Reading a nanobody interface on a bifunctional DNA primase/polymerase

The surface this nanobody covers combines a helix, several strands and their neighboring loops, with both hydrophobic and charged side chains on display. It belongs to the N-terminal region of a bifunctional DNA primase/polymerase. All structures and changes in binding described here come from computation, not experiment.

Target sequence: MDTQVALNSAITDWLARAHPMPEHARAEWAVQGVALLPLGRQFAAVRIPGPLVHAALGSADEDVVAELLSLRLRGPVIHDHRSTGPTYYALIQWHAGLIWDRGETAPCLQGDTYLGVPHIDRREPPGTYWVTPPRYEGDLCRPQAVRDLIDAGCQQFSQADAPLPGPTRGGNRSRSLAGGAGSEEVTR

Starting nanobody: EVQLVESGGGLVQAGGSLRLSCAASGFTIRDAYLYWYRQAPGKEREWVAAILSNGRTIYADSVKGRFTISRDNSKNTVYLQMNSLKPEDTAVYYCNVLRLIEPALAKSYWGQGTQVTVSS

This is the structural model for those sequences.
Amino acid sequence: MDTQVALNSAITDWLARAHPMPEHARAEWAVQGVALLPLGRQFAAVRIPGPLVHAALGSADEDVVAELLSLRLRGPVIHDHRSTGPTYYALIQWHAGLIWDRGETAPCLQGDTYLGVPHIDRREPPGTYWVTPPRYEGDLCRPQAVRDLIDAGCQQFSQADAPLPGPTRGGNRSRSLAGGAGSEEVTR
Amino acid sequence: EVQLVESGGGLVQAGGSLRLSCAASGFTIRDAYLYWYRQAPGKEREWVAAILSNGRTIYADSVKGRFTISRDNSKNTVYLQMNSLKPEDTAVYYCNVLRLIEPALAKSYWGQGTQVTVSS
């Protein structure tokens, strides 16, 4: 037993105190590996669509995503997989959730919402797991770093959605895109 | 619309029994987490009992062996059987349901509460 086991125990105790009855969280972890914890008391969670995270990072590879999220957010991130694809939950201080300004793209969840928080040792697919677990009790993502990640992903989506040059037709697409027109494509 | 309607509270002598009911509408309780909480005057709300989504039940230490949480999926109703009641059990009892939206995300819904008063 070493320092990491002691740290994991302290982190687990801190997470459990988000629940009104911490022993329930421990029982849920023991029975199913995931505990439902209320948001807005110890922390809030920003729900970020997986494609937006992957666009911001330039990769969907699990190991690359975990490394880059650790470097960029410097705090805990939970993964969950839905039928529509992966979703990431970045944990931030609950006060920052009260003034969160990216809600249309990535809502900050708190109040009447509970988040499935995996047991500290649950670090791999499938299902709900820590992409980047907390490093110490009270470890949270910096809210501005989370905003920056969201903005970077949004910029990539805008570029990916740009119309392709030239396929209009019938009409001189110049009136719609100025596309260059049977002429040369715009190169980058 | 989600609704939770509690019933079954009342005045009872110490040592007596009551059964609380919470009828849910607008969703099925089959896959939800089901909770009972209580709040005594001047105190913070505290958890009493739960049915987890996998069907397991758990209880607060203060009620173990005396209270039983159960459900009837065909009636979409959760119950709290309270036996061997003590004056310390006097409180407003609330039904709470965590409805799963996603595998790792749930919304919390509360009933209006039902008063239980245990006289000595």

Numbering runs sequentially along each chain, without antibody conventions. The binder's CDR1, CDR2 and framework face the target helix around H24, E28 and Q32, while CDR3 lies along the target segment from D112 to G116. Substitutions are always in the binder, and each design is made from and compared with the current lead, initially the starting sequence.

What happens with I58L in CDR2 and L105F in CDR3?

Result: Predicted binding is weaker. L58 keeps isoleucine's contact with target H24 and adds A27. F105 touches target L109 and T113 but loses leucine's packing against Y89 and L115. The rigid ring may fit this hydrophobic site poorly, though the two substitutions cannot be separated.

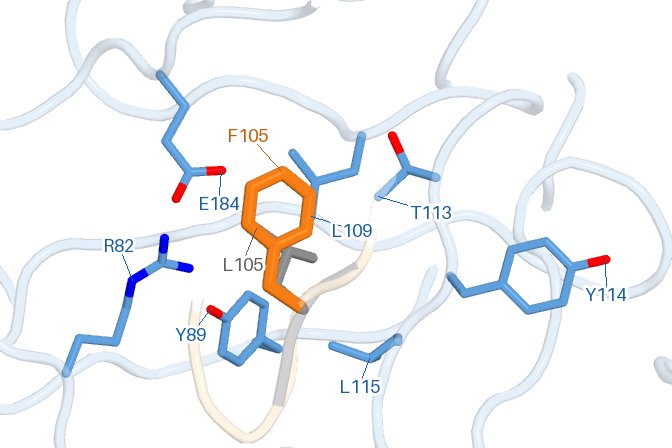
L105F near target Y89, L109, T113 and L115, with the old side chain gray, the new one orange and target residues blue. Throughout, dashed lines are the polar contacts of just the one model drawn; the discussion ignores those that don't recur across predictions.

How does CDR3 respond to three aromatic residues, L98Y, L105F and S108Y?

Result: The combination is computed to be strongly unfavorable. No reliable pose emerges, so the new contacts are unknown. In the lead, binder L98 rests against target L36 and Y114, and binder S108 also touches Y114. Larger rings here and at 105 may crowd the interface.

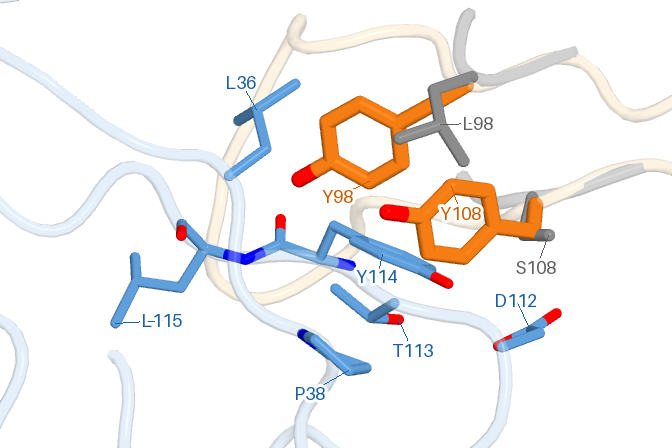
S108Y and L98Y overlaid on the lead's pose, near target L36, D112 and Y114.

What about S53I in CDR2 with A104I and S108R in CDR3?

Result: Predicted binding is essentially unchanged. Position 53 only grazes target Q32 either way. I104 extends alanine's packing on target D80 to Y89, L115 and T128, but gives up a backbone hydrogen bond to D80. R108 hydrogen-bonds to target Y114 while losing serine's backbone bond with D112. Gains and losses may cancel.

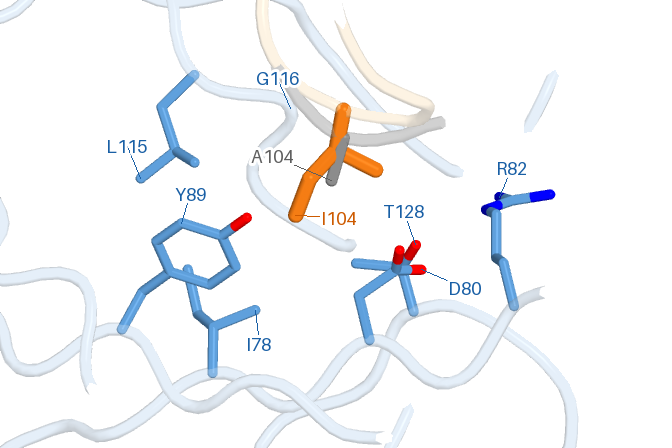
A104I among target D80, Y89, L115 and T128.

Do E102G and P103A, neighbors in CDR3, make a difference?

Result: They are expected to reduce affinity. Binder E102 forms a salt bridge with target R82, whereas glycine makes no lasting contact. Position 103 is at the margin of the interface as either residue. The lost charge pair is a plausible cause, as is a more flexible loop.

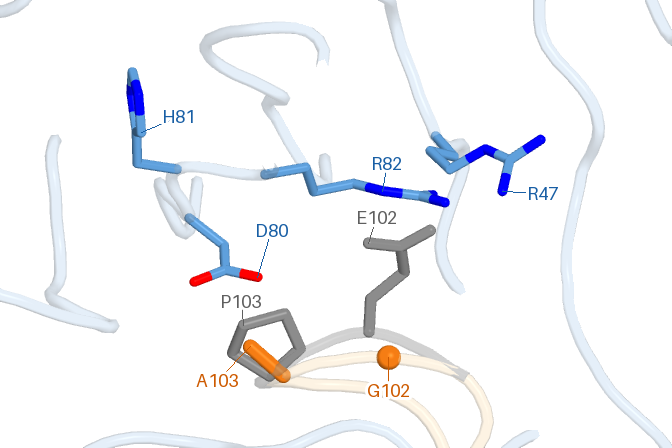
P103A and E102G beside target R47, D80 and R82.

What follows from two basic residues, S53K in CDR2 and E102R in CDR3?

Result: This pair is computed to be unfavorable. K53, like serine, hardly reaches target Q32. R102 finds a salt bridge with target E184 but sits close to target R47 and R82. Repulsion where there was attraction would fit a preference for an acidic residue at 102.

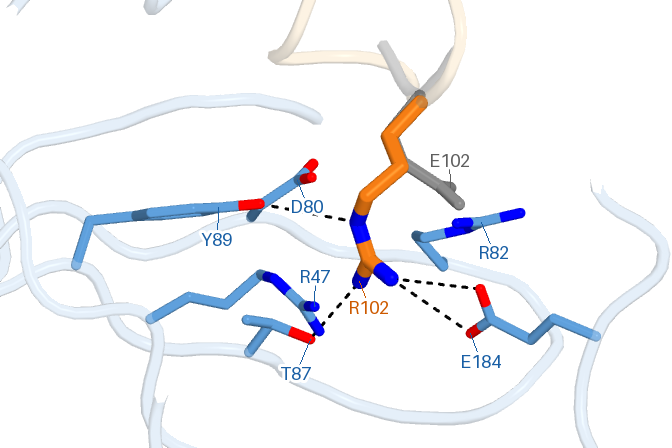
E102R near target R47, R82 and E184.

How does a design fare with S53T in CDR2 plus L98G and L105K in CDR3?

Result: Predicted binding is far weaker, and the complex cannot be modelled with confidence. Threonine is a mild change at a peripheral position. More likely causes are glycine removing the side chain that covers target L36 and Y114, and lysine bringing charge to target Y89, L109 and L115.

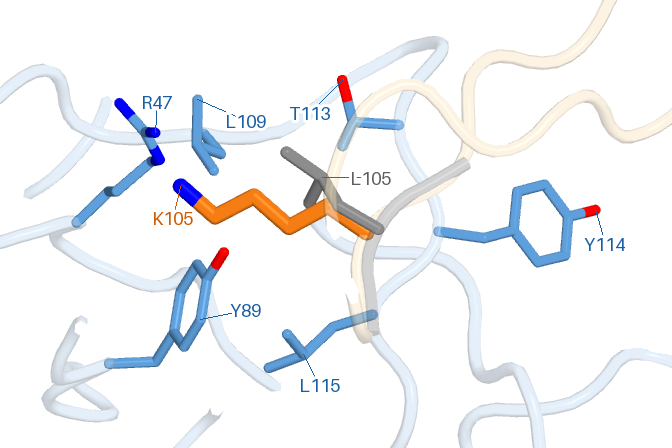
L105K overlaid on the lead's pose, near target Y89, L109 and L115.

What do L98M and A104I do together in CDR3?

Result: They are expected to enhance affinity, and this design becomes the current lead. Flexible M98 preserves leucine's packing on target L36 and Y114. I104 again reaches target Y89, L115 and T128 and retains its backbone bond with G116, plausibly filling space that alanine leaves open. Elsewhere, binder Y37 gains a hydrogen bond to target H24 and binder A106 meets target L36, while binder S108 loses its backbone bond with target D112. Neither substitution can take sole credit.

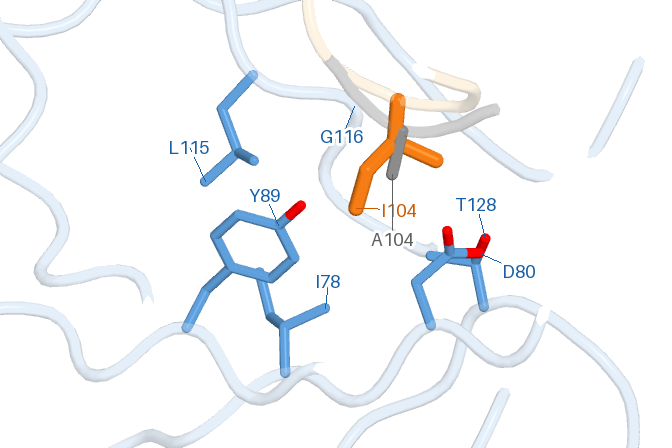
A104I with target D80, Y89, L115, G116 and T128.

What is the effect of Y33F and Y35L in CDR1, along with E102D in CDR3?

Result: Predicted binding is much weaker, with no dependable pose. In the lead, binder Y33 and Y35 hydrogen-bond to target Q32 and E28, respectively, and neither replacement has a hydroxyl. Aspartate keeps the charge at 102 but may be too short to reach target R47 and R82 as glutamate does. Any of these could contribute.

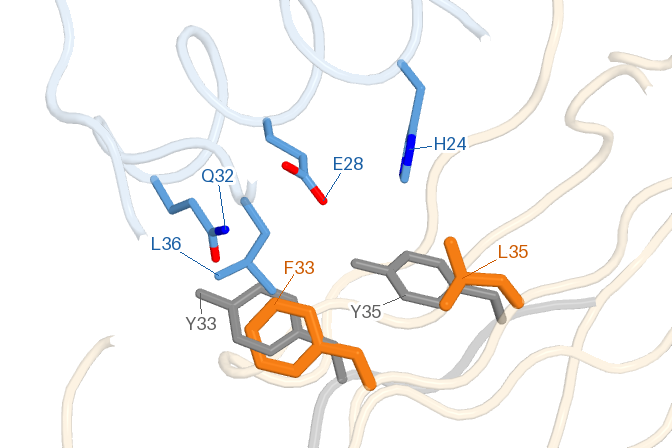
Y33F and Y35L near target H24, E28, Q32 and L36.

And if Y35W in CDR1 accompanies L105K in CDR3?

Result: The pair is computed to be highly unfavorable, and the binder's placement is uncertain. Tryptophan is bulkier than binder Y35, which packs on target H24, and may be unable to reproduce its bond to E28. Lysine again puts charge at a largely hydrophobic site.

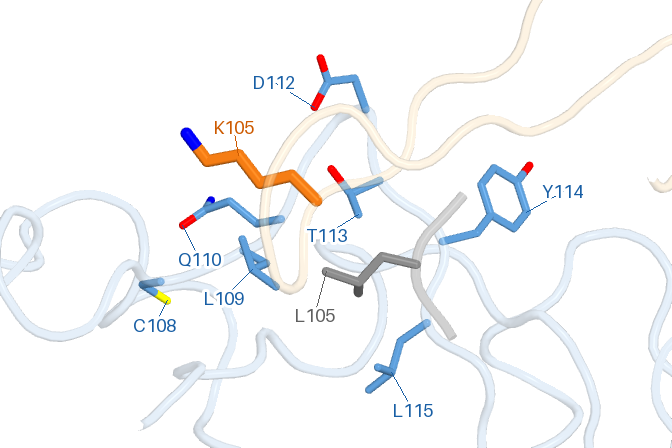
L105K superimposed on the lead's pose, beside target L109, T113 and L115.

Where do Y33S in CDR1 and I58Y in CDR2 take the design?

Result: They are expected to reduce affinity sharply. S33 loses tyrosine's contacts with target Q32 and L36. Y58 packs on target V31, which isoleucine only brushes in this lead, but binder R56 loses V31, binder L52 loses target E28 and binder L105 loses target Y89. The larger ring may displace its neighbors, although serine's share is unknown.

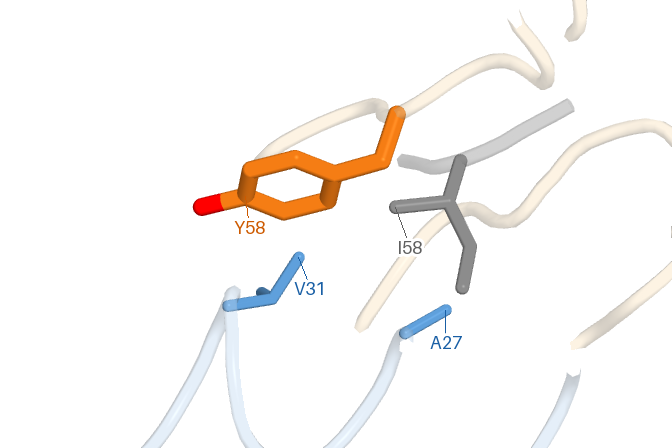
I58Y facing target A27 and V31.

What comes of enlarging adjacent CDR3 residues with L105Y and A106W?

Result: Predicted binding is far weaker. Like phenylalanine before it, Y105 touches target L109 and T113 but misses Y89 and L115. W106 keeps its backbone bond with target Y114 and adds packing there. However, the salt bridges from binder E102 to target R82 and binder K107 to target D112 disappear, suggesting that the added bulk shifts the loop.

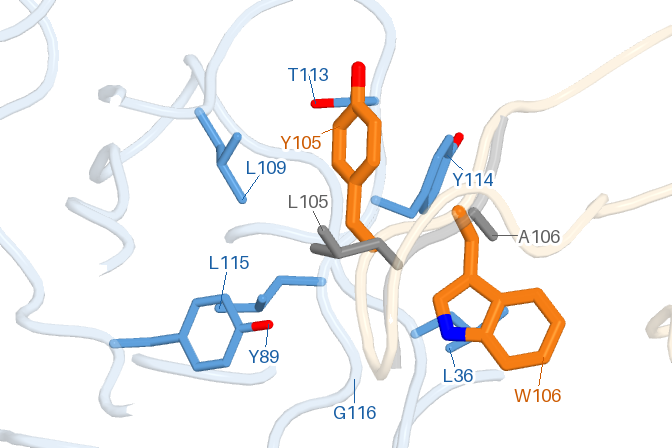
L105Y and A106W near target L36, Y89, L109, Y114 and L115.

How do L52P and I58L in CDR2 combine with S108R in CDR3?

Result: The set is computed to be strongly unfavorable. Binder L52 lies against target E28, V31 and Q32, whereas proline scarcely touches the helix and may also distort CDR2. L58 packs on target A27, and R108 adds a hydrogen bond to target Y114. These gains apparently do not compensate.

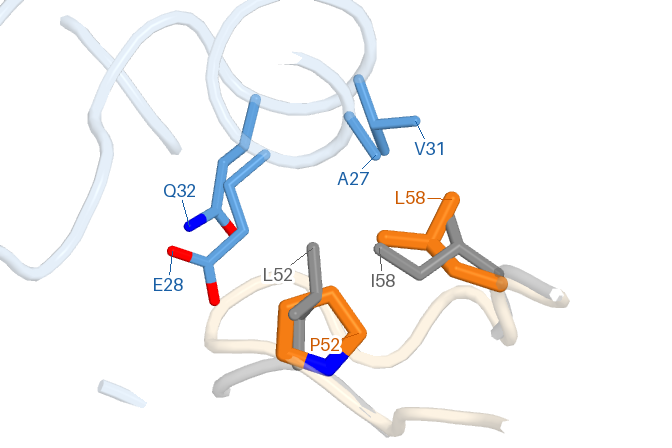
I58L and L52P near target A27, E28, V31 and Q32, with the old binder overlaid on the new pose.

What happens when R56Y in CDR2 joins L100F and P103A in CDR3?

Result: Predicted binding is stronger, and all three are carried into the current lead. Y56 packs on target V31 as arginine does, now with an uncharged ring. F100 reaches target L36, where leucine has no consistent contact. A103 gives up proline's packing on target R82, and binder L52 loses target E28. Better cover of hydrophobic surface may explain the gain, but no substitution is isolated.

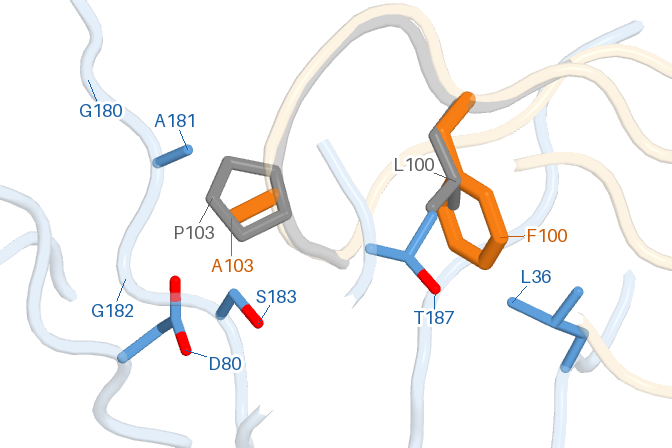
P103A and L100F near target L36 and D80.

What does Y33N in CDR1 do on its own?

Result: It is expected to enhance affinity and joins the current lead. Tyrosine hydrogen-bonds to target Q32 and packs on Q32 and L36, while asparagine only skims E28 and L36. These contacts do not explain the gain. They do show that the tyrosine is dispensable in this lead, which cautions against blaming position 33 alone for earlier losses.

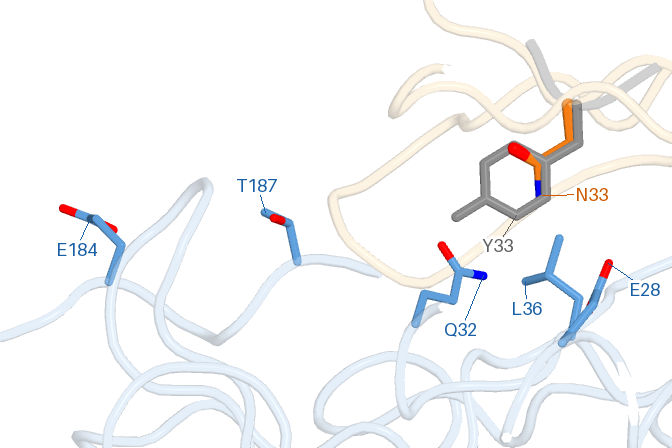
Y33N beside target E28, Q32 and L36.

What about I58N in CDR2 with S108M in CDR3?

Result: Predicted binding is much weaker, so the lead stays. Binder I58 by now packs on target A27, E28 and V31, whereas polar asparagine just grazes A27. M108 touches target Y114 as serine does. Binder Y37 also loses its bond to target H24, and binder L52 its contact with target Q32, suggesting a looser hold on the helix.

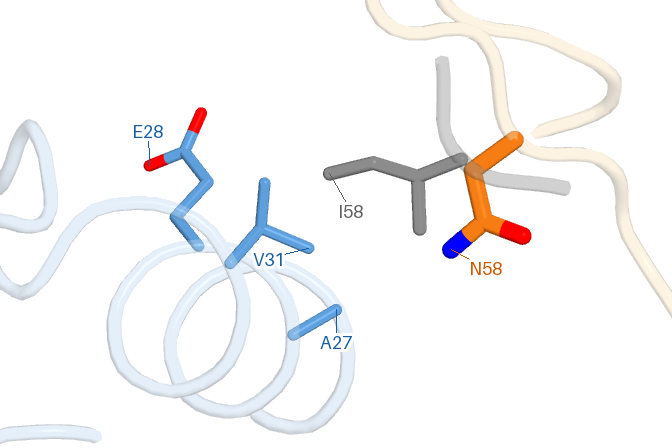
I58N near target A27, E28 and V31.

The best design overall carries Y33N, R56Y, L98M, L100F, P103A and A104I. Its interface is modelled with confidence, and its predicted binding is far stronger than that of the starting nanobody.

Final sequence: EVQLVESGGGLVQAGGSLRLSCAASGFTIRDANLYWYRQAPGKEREWVAAILSNGYTIYADSVKGRFTISRDNSKNTVYLQMNSLKPEDTAVYYCNVMRFIEAILAKSYWGQGTQVTVSS

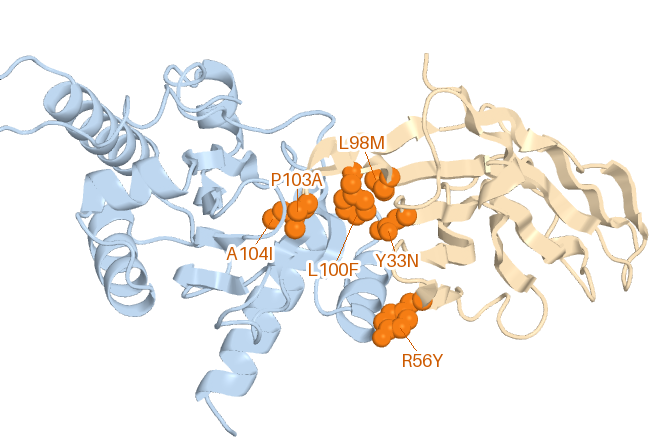
The whole final complex, with the target pale blue, the binder pale orange and side chains that differ from the start as orange spheres.

Along the target helix, the predictions favor binder Y35 hydrogen-bonded to E28, with binder L52, Y56 and I58 packing along the stretch from A27 to Q32. Framework Y37, R45 and W47 cover the area around target M21 and H24. At binder position 33, asparagine is preferred to tyrosine.

In CDR3, they favor hydrophobic side chains of the appropriate shape: M98 and F100 over target L36, and aliphatic I104 and L105 against target Y89 and L115. The backbones of binder I104 and A106 pair with target G116 and Y114. At either end, acidic binder E102 meets target R47 and basic binder K107 meets target D112.

The predictions argue against rings or charge at binder position 105, removing or reversing the charge at 102, proline at 52, and replacing Y35 or I58. These warnings all come from combined substitutions, so each is an inference about the individual position.